# Swapping antibody residues against a T9SS type A sorting domain-containing protein

The target is a T9SS type A sorting domain-containing protein from Bacteroides cellulosilyticus.

Target sequence: MYRSIDINKEGNIKIKYELKQNNDISLLLYDLEGRQLFAKSAVSQLSGHYHETIQIEKQSRGKYLLIIIVGDKKYVEKIVKF

Starting antibody Fv, numbered sequentially along each chain: VH: QVQLQQSGAELVKPGASVKLSCKASGYTFTRFNIYWVKQRPGQGLEWIGEIYPGNGNTNFNEKFKSKATLTVDKSSSTAYMQLSSLTSEDSAVYYCTRMFVQDYWGQGTLVTVSA VL: DIQMTQSPASLSVSVGETVTITCRASENVDDMLAWYQQKQGKSPQLLVYAADLLADGVPSRFSGSGSGTQYSLKINSLQSEDFGSYYCQHSSNTPLTFGGGTKLEIK

Here is the predicted structure of the unmutated complex.
Amino acid sequence: MYRSIDINKEGNIKIKYELKQNNDISLLLYDLEGRQLFAKSAVSQLSGHYHETIQIEKQSRGKYLLIIIVGDKKYVEKIVKF
Amino acid sequence: QVQLQQSGAELVKPGASVKLSCKASGYTFTRFNIYWVKQRPGQGLEWIGEIYPGNGNTNFNEKFKSKATLTVDKSSSTAYMQLSSLTSEDSAVYYCTRMFVQDYWGQGTLVTVSA
Amino acid sequence: DIQMTQSPASLSVSVGETVTITCRASENVDDMLAWYQQKQGKSPQLLVYAADLLADGVPSRFSGSGSGTQYSLKINSLQSEDFGSYYCQHSSNTPLTFGGGTKLEIK
């Protein structure tokens, strides 16, 4: 799955991804204590290119875990907030 | 603190069914998958399946799809696994677990299938 | 199904040595790879998730590494409490298969 994850200078996570086919998608963000900080899902999202922003400017410096679920397939992105 | 408390050991006959329970506490039950894992004596770990308590959605290892049924009771924060048509191959310890980021495991339920 | 080939199957080492356990996936698991420790008669416990992130409370002598299809768990300065069985598991897709396990015995 093509995807690009970045954190901007405001401390927000920018997510770009491509769906090559219509599919279910979930974006889930966790801290290292297992607390879910963000959740967004869509059923049968059309193929195409998408952008999401997750606001974490109020969260502590440290590591975060972004889970991307496409159908039954899961991808992990590790994010460090300085 | 997060806890998963499993029901007690079961001694059952071939062909019977058994329903195992896993009571969760210390976290928001509807927000995390519950996973079920099988371990036969002296053997490794096998993933049976998962259930998301928020909506009841399940995914199964195909090997167990006709063997196991997963349900939840949101009001009691309890997950259940029913095993049907028991054979000696089903004798094992069965764990419930919340596997993500920080893991929490039940203590395991021993199921013994004996003629 | 993604097959997880874990090696070695067993290992006997002395306290203070460094141990490396490897896990090979039959296809790319995209860092959706965990390591578990199981002591005799106990439930498994997570050591590493997402290939290289330590679970809370896990000593820093444990580390995970790898990407794609090849992953490793390293234990530096082995302690007597580290004996037991170790399992890798992928969670990239269904089913979430485990490796065959590594039994770690301390001389």

All structures here are computed models, and all binding outcomes are predictions drawn from them, not measurements.

Step 1. The predicted effect of H:P53T on binding is strongly negative. (H: and L: mark the binder's heavy and light chains; target residues have no prefix.) H:Pro53, in CDR-H2, has no consistent contact with the target, and the variant cannot be placed reliably. Proline restricts the backbone, so loop shape may be involved, but the contacts offer no explanation. The starting design remains the incumbent, the best design so far.

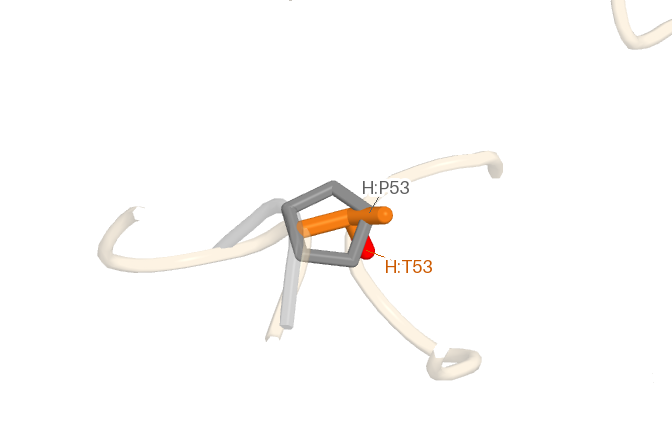
H:P53T laid onto the incumbent's pose, with the old side chain gray, the new one orange, and no target residue near enough to appear in blue. The close-ups each come from a single predicted structure, whose polar contacts are dashed; a bond that most other predictions lack is treated as absent in the text.

Step 2. Assuming the binder acquires L:Y49W+L:L53A, the complex is expected to be far less stable. Framework residue L:Tyr49 rests against Leu65, and L:Leu53 in CDR-L2 against Lys78. The variant has no dependable pose. A larger ring may crowd one contact while alanine gives up the other, but their effects cannot be separated. Both swaps are dropped.

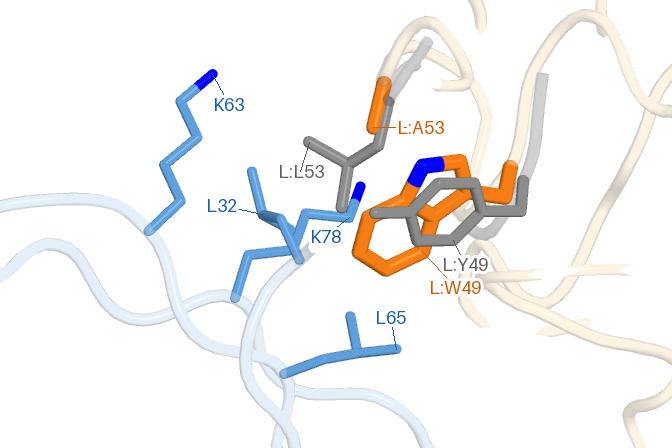
L:Y49W+L:L53A laid onto the incumbent's pose, near target Leu32, Lys63, Leu65 and Lys78.

Step 3. The computed verdict on H:R31N+H:Y35D is reduced binding. In CDR-H1, H:Arg31 only grazes Gln36, and H:Tyr35 only grazes Lys74. The variant's placement is uncertain, so there are no new contacts to compare and neither swap can be singled out. The incumbent stays.

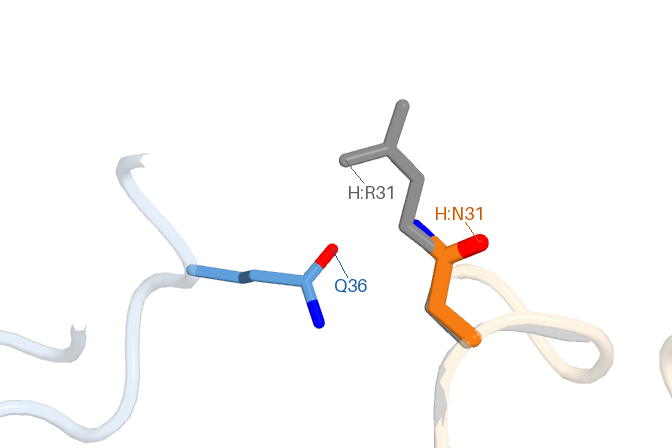
H:R31N laid onto the incumbent's pose, beside target Gln36.

Step 4. Here is the deal with L:D30Y+L:S92Q: it is predicted to bind about as well as the incumbent. L:Tyr30 in CDR-L1 lies against Tyr75, as the aspartate does. L:Gln92 in CDR-L3 keeps serine's backbone-to-backbone hydrogen bond with Lys74 and adds a bond to that residue's backbone. Elsewhere, L:Leu53 gains Leu65 while L:Met32 loses Ile67. Gains and losses may cancel, and neither swap is kept.

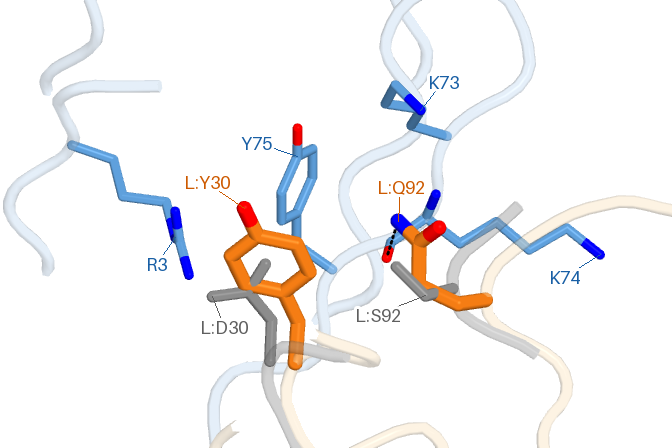
L:D30Y+L:S92Q with target Arg3, Lys73, Lys74 and Tyr75.

Step 5. Modelled binding by the H:M99E variant surpasses that of the incumbent. H:Met99 in CDR-H3 has no regular partner on the target, whereas glutamate forms a salt bridge with Lys74. Next door, H:Phe100 gains contact with Lys74 and H:Val101 with Leu65, although L:Leu53 leaves Lys78. The likely benefit is that an unengaged side chain now complements a positive charge. H:M99E is carried forward.

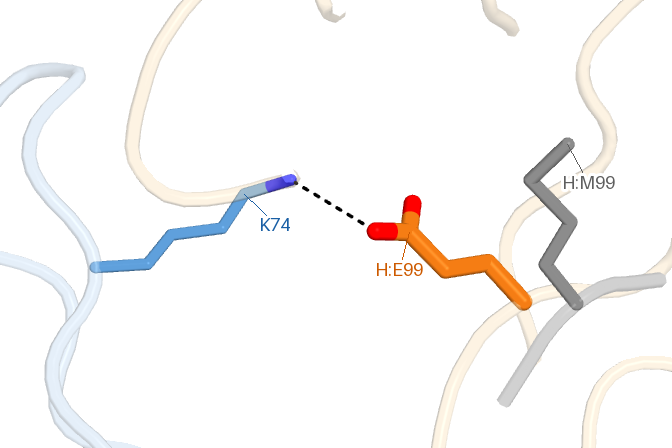
H:M99E with target Lys74.

Step 6. The effect of H:R31N on predicted binding is positive. Asparagine preserves arginine's contact with Gln36, and its backbone now hydrogen-bonds to Tyr30, while L:Asn93 loses contact with Asp72. The smaller, neutral residue may help CDR-H1 settle against the target. This swap also appears in step 3, but with a partner and on another background, so a losing pair need not condemn both members. It joins the incumbent.

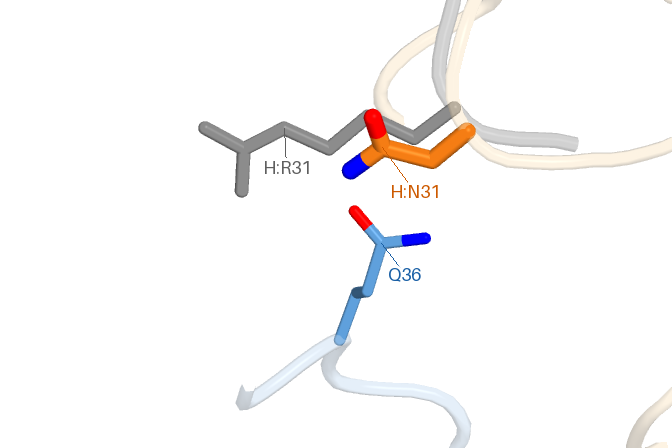
H:R31N with target Gln36.

Step 7. With L:Y49F+L:N93R, the complex is expected to be more stable. Lacking tyrosine's hydroxyl, L:Phe49 touches Leu32 as well as Leu65, a reasonable match of nonpolar surfaces. L:Arg93 in CDR-L3 lies against Lys73 just as asparagine does, and neighboring L:Thr94 gains a backbone-to-backbone hydrogen bond with Asp72. Either swap could account for the gain, and both are kept.

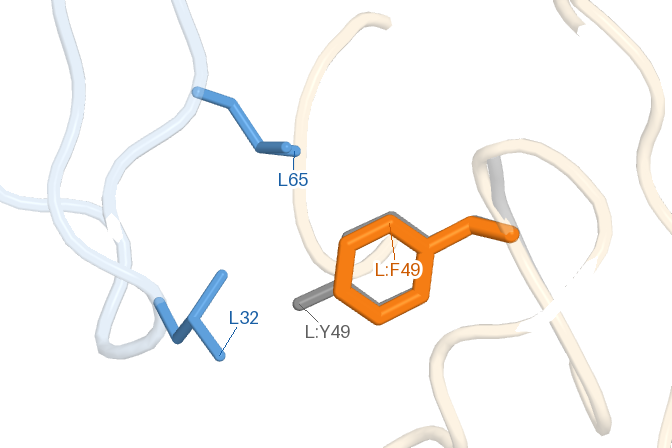
L:Y49F with target Leu32 and Leu65.

Step 8. The verdict on H:G54Y is reduced binding in the model. Neither glycine nor tyrosine at this CDR-H2 position holds a target contact. Elsewhere, H:Tyr52 gains a hydrogen bond to Ser41, H:Val101 meets Gly34 and L:Met32 meets Ile67, but L:Phe49 loses Leu32 and L:Ala50 loses Val76. This mixed exchange does not clearly explain the decline. The swap is discarded.

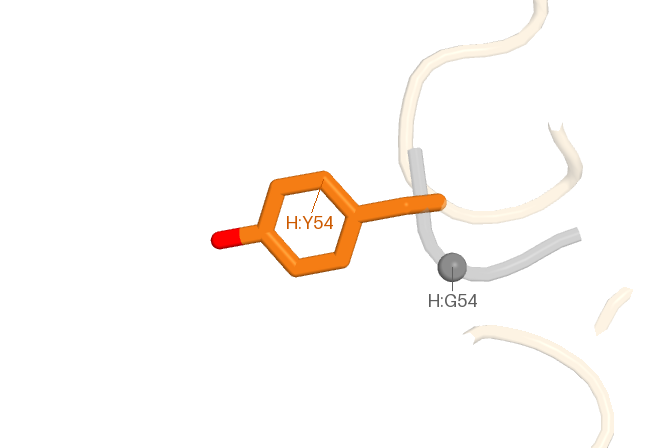
H:G54Y, with no target residue close enough to draw.

Step 9. As for L:D30E+L:F49M, this variant is predicted to bind better. L:Asp30 forms a salt bridge with Lys73; the longer glutamate pairs with Arg3 instead, still resting against Tyr75. L:Met49 only brushes Leu32, giving up phenylalanine's closer fit against Leu32 and Leu65. The new charge pairing may be more favorable, but neither swap is tested alone. Both enter the incumbent.

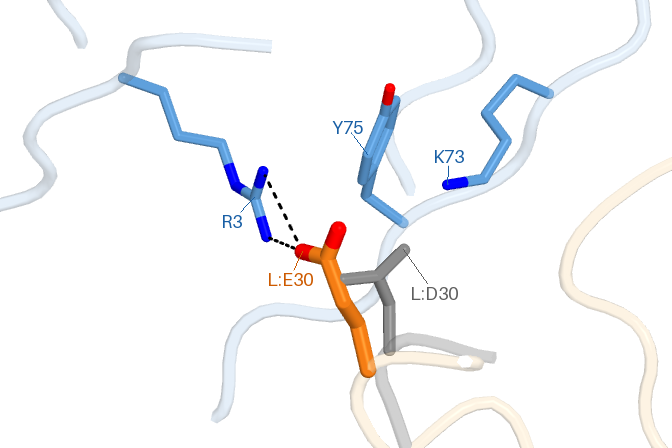
L:D30E with target Arg3, Lys73 and Tyr75.

Step 10. Computed binding by the H:G54Y variant trails that of the updated incumbent. Once again, the position finds no lasting partner. H:Tyr52 gains contact and a hydrogen bond with Ser41, while H:Asn31 trades its backbone bond to Tyr30 for a bond to Gln36. H:Phe32 loses Gly34, and H:Phe100 loses Leu28. Replacing a flexible glycine may disturb the neighboring loops. The incumbent is unchanged.

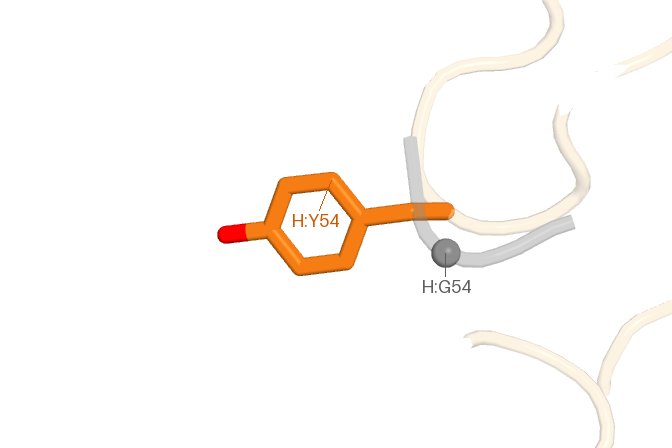
H:G54Y, with no target residue within drawing range.

Step 11. The predicted effect of H:F32Y+L:S92R is strongly negative. H:Phe32 in CDR-H1 sits against Tyr30 and Gly34; tyrosine keeps the former contact and hydrogen-bonds to the backbones of Gly34 and Gln36. L:Arg92 retains the backbone pairing with Lys74, adds a bond to that backbone and touches Lys73 and Tyr75, but brings its positive charge close to Lys73. Despite some added contacts elsewhere, the H:Glu50 salt bridge to Lys74 disappears, as do the H:Asn31 bond to Tyr30 and the H:Phe100 contact with Leu28. Repulsion and these losses plausibly outweigh the new bonds. Neither swap is kept.

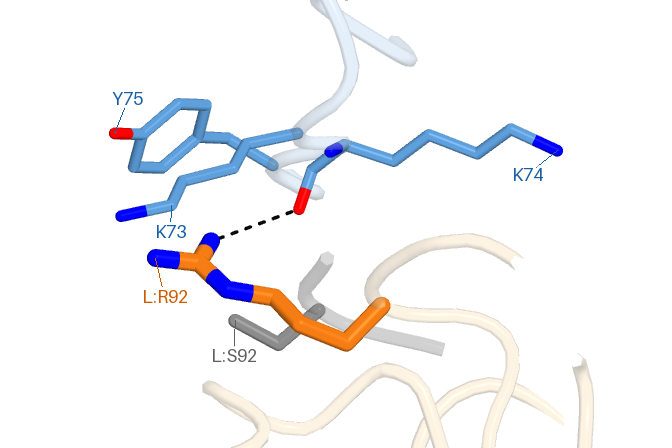
L:S92R with target Lys73, Lys74 and Tyr75.

Step 12. Assuming the binder acquires H:N31D, the modelled complex is less stable. Aspartate still touches Gln36, but its backbone hydrogen bond goes to Gln36 rather than Tyr30. Since the two side chains are nearly the same size, the added charge or the changed bond is a likelier cause than bulk. H:Asn31 stays.

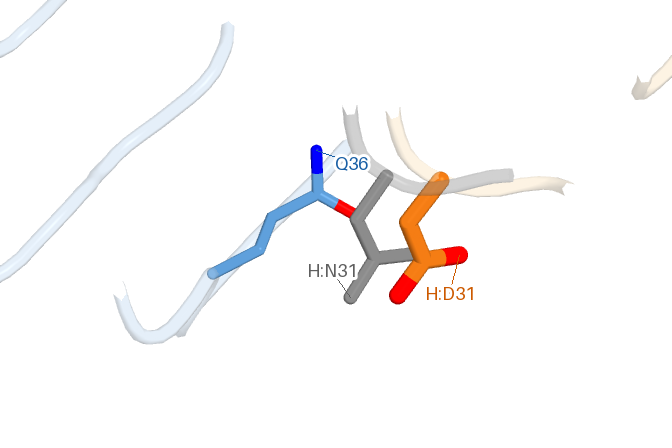
H:N31D with target Gln36.

Step 13. The computed verdict on H:N31L is reduced binding. Leucine also keeps the Gln36 contact and redirects the backbone bond from Tyr30 to Gln36. H:Phe32 loses Gly34, while H:Val101 gains it and H:Gln102 meets Glu33. An acidic and a nonpolar replacement share the same switch, which suggests that the seating of the loop matters. The swap is dropped.

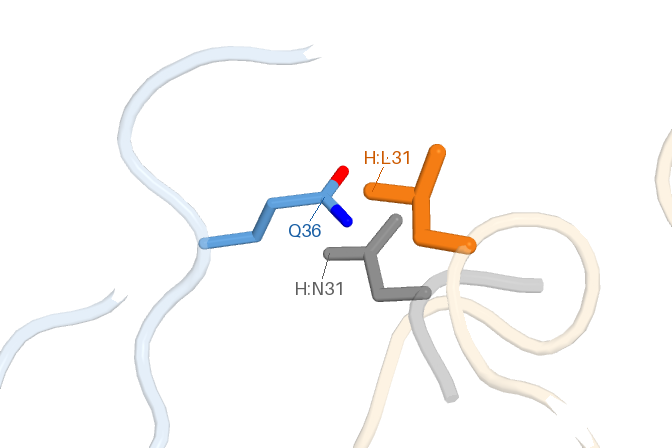
H:N31L with target Gln36.

Step 14. Here is how L:A50Q+L:S92E fares: it is predicted to bind far worse. L:Gln50 in CDR-L2 keeps alanine's Val76 contact and backbone bond to Lys78, and also reaches Leu65. L:Glu92 preserves the backbone pairing with Lys74. However, the binder moves on the target, separating H:Phe100 from Lys74 and L:Glu30 from Tyr75. One or both larger side chains may be hard to accommodate. The incumbent stands.

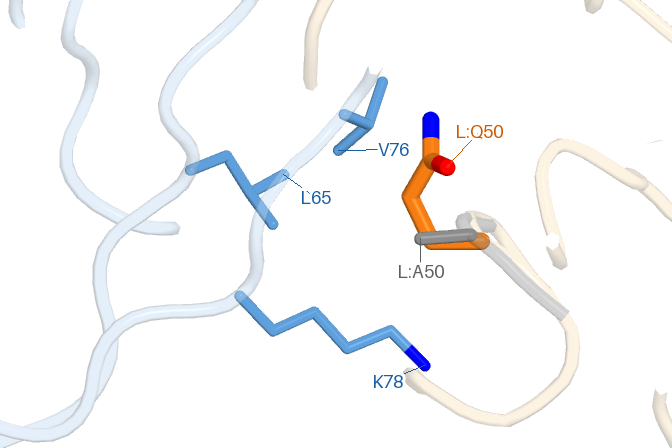
L:A50Q with target Leu65, Val76 and Lys78.

Step 15. Predicted binding by H:N31F+H:F32W falls short of the incumbent's. H:Phe31 retains both the Gln36 contact and the backbone bond to Tyr30, and H:Trp32 still meets Tyr30 and Gly34. The only evident loss is between H:Val101 and Leu32, so the contacts explain little. Preserving the Tyr30 bond is apparently not enough, and both swaps are discarded.

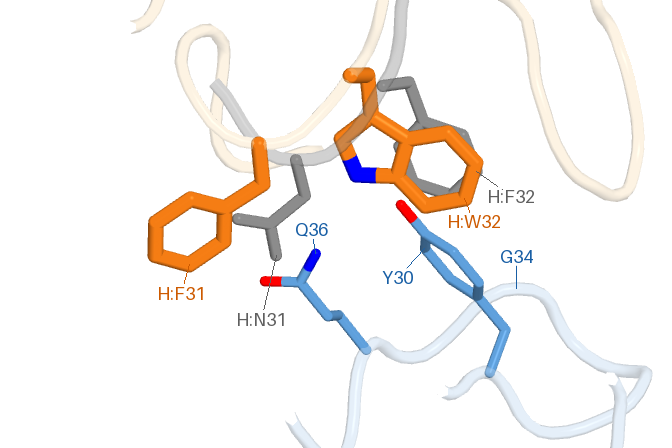
H:N31F+H:F32W with target Tyr30, Gly34 and Gln36.

Step 16. The effect of H:P53T+H:G54Y on computed binding is positive. H:Thr53, like proline, has no persistent target contact, but H:Tyr54 now rests against Ser41, which glycine does not. H:Gln102 gains Glu33 and H:Val101 loses Leu32. Each swap alone loses on earlier incumbents, in steps 1, 8 and 10, so they appear to cooperate. Perhaps removing proline lets the loop present the ring to the target. The pair is carried forward.

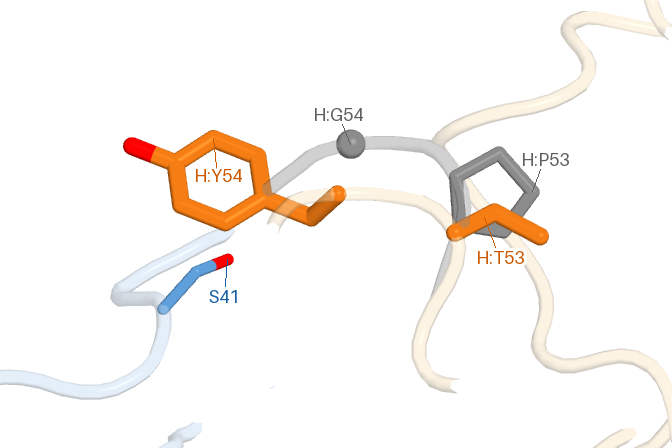
H:P53T+H:G54Y with target Ser41.

Step 17. If the binder takes on H:E99D, the complex is expected to be far less stable. Glutamate's salt bridge with Lys74 gives way to a hydrogen bond from aspartate to Tyr30. The charge is the same, but the side chain is one methylene shorter and probably cannot reach the lysine. Together with step 5, this suggests that both charge and length matter. H:Glu99 is retained.

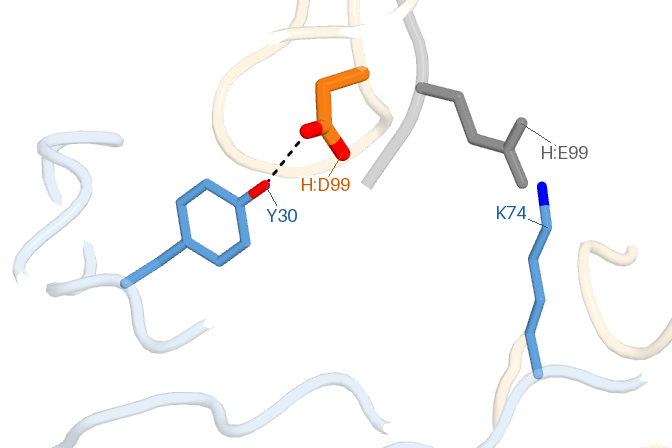
H:E99D with target Tyr30 and Lys74.

Step 18. The verdict on L:R93D+L:T94N is roughly unchanged predicted binding. L:Asp93 lies against Lys73 as arginine does, without forming a salt bridge. L:Asn94 makes fuller contact with Asp72, which threonine only skims. This part of CDR-L3 seems tolerant, even of a charge reversal, and the incumbent stays.

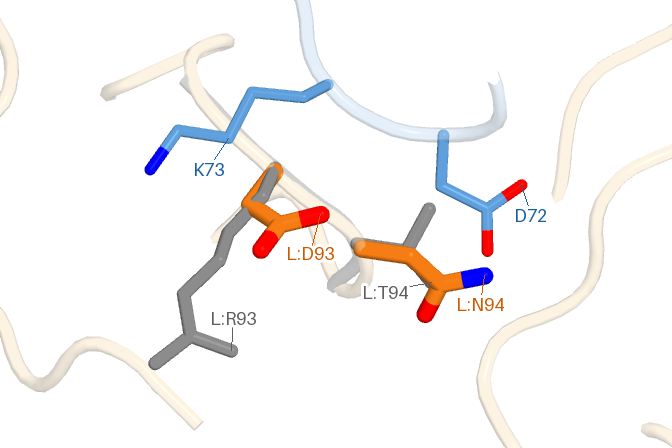
L:R93D+L:T94N with target Asp72 and Lys73.

The best design overall comes from step 16 and differs from the start by H:R31N+H:P53T+H:G54Y+H:M99E+L:D30E+L:Y49M+L:N93R. It is predicted to bind far better than the starting design, and its interface is modelled with confidence.

Final design: VH: QVQLQQSGAELVKPGASVKLSCKASGYTFTNFNIYWVKQRPGQGLEWIGEIYTYNGNTNFNEKFKSKATLTVDKSSSTAYMQLSSLTSEDSAVYYCTREFVQDYWGQGTLVTVSA VL: DIQMTQSPASLSVSVGETVTITCRASENVEDMLAWYQQKQGKSPQLLVMAADLLADGVPSRFSGSGSGTQYSLKINSLQSEDFGSYYCQHSSRTPLTFGGGTKLEIK

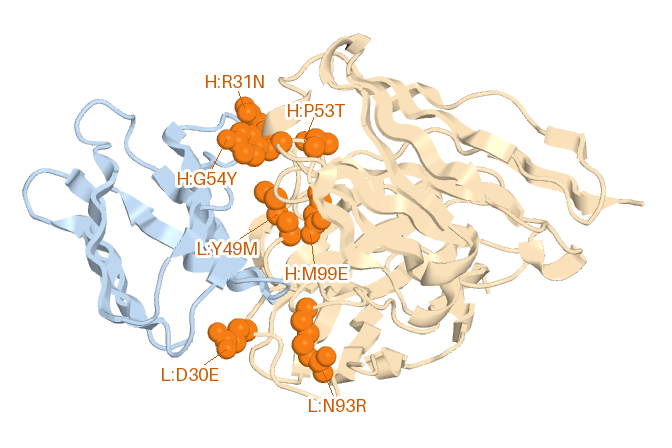
The final complex, with the target pale blue, the binder pale orange and the side chains that differ from the start as orange spheres.

The predictions favor acidic side chains that reach this target's basic residues. H:Glu99 and H:Glu50 pair with Lys74, L:Asp31 and L:Asp52 with Lys78, and L:Glu30 with Arg3. The clearest evidence is at H:99, where glutamate outperforms both methionine and aspartate.

They also favor aromatic and nonpolar residues over the target's strands. H:Phe100 covers Leu28, Tyr30, Ile67, Ile69 and Lys74, supported by H:Phe32 and H:Val101 at Tyr30, H:Tyr52 at Ile69, L:Leu53 at Leu65 and L:Met32 along Lys74 to Val76. Hydrogen bonds involving backbone tie L:Ser92 to Lys74, L:Ala50 to Lys78 and H:Gln102 to Leu32. Asparagine is the best residue tried at H:31, and tyrosine at H:54 is favored only alongside threonine at H:53.

The models argue against shortening H:Glu99, replacing H:Asn31 with aspartate or leucine, and making either CDR-H2 swap alone. More tentatively, since the evidence comes from paired swaps, they disfavor a positive charge at L:92 beside Lys73, larger rings at H:32 or L:49, and enlarging L:Ala50 and L:Ser92 together. Added contacts do not by themselves improve predicted binding, so check each one against the salt bridges and close fits it displaces.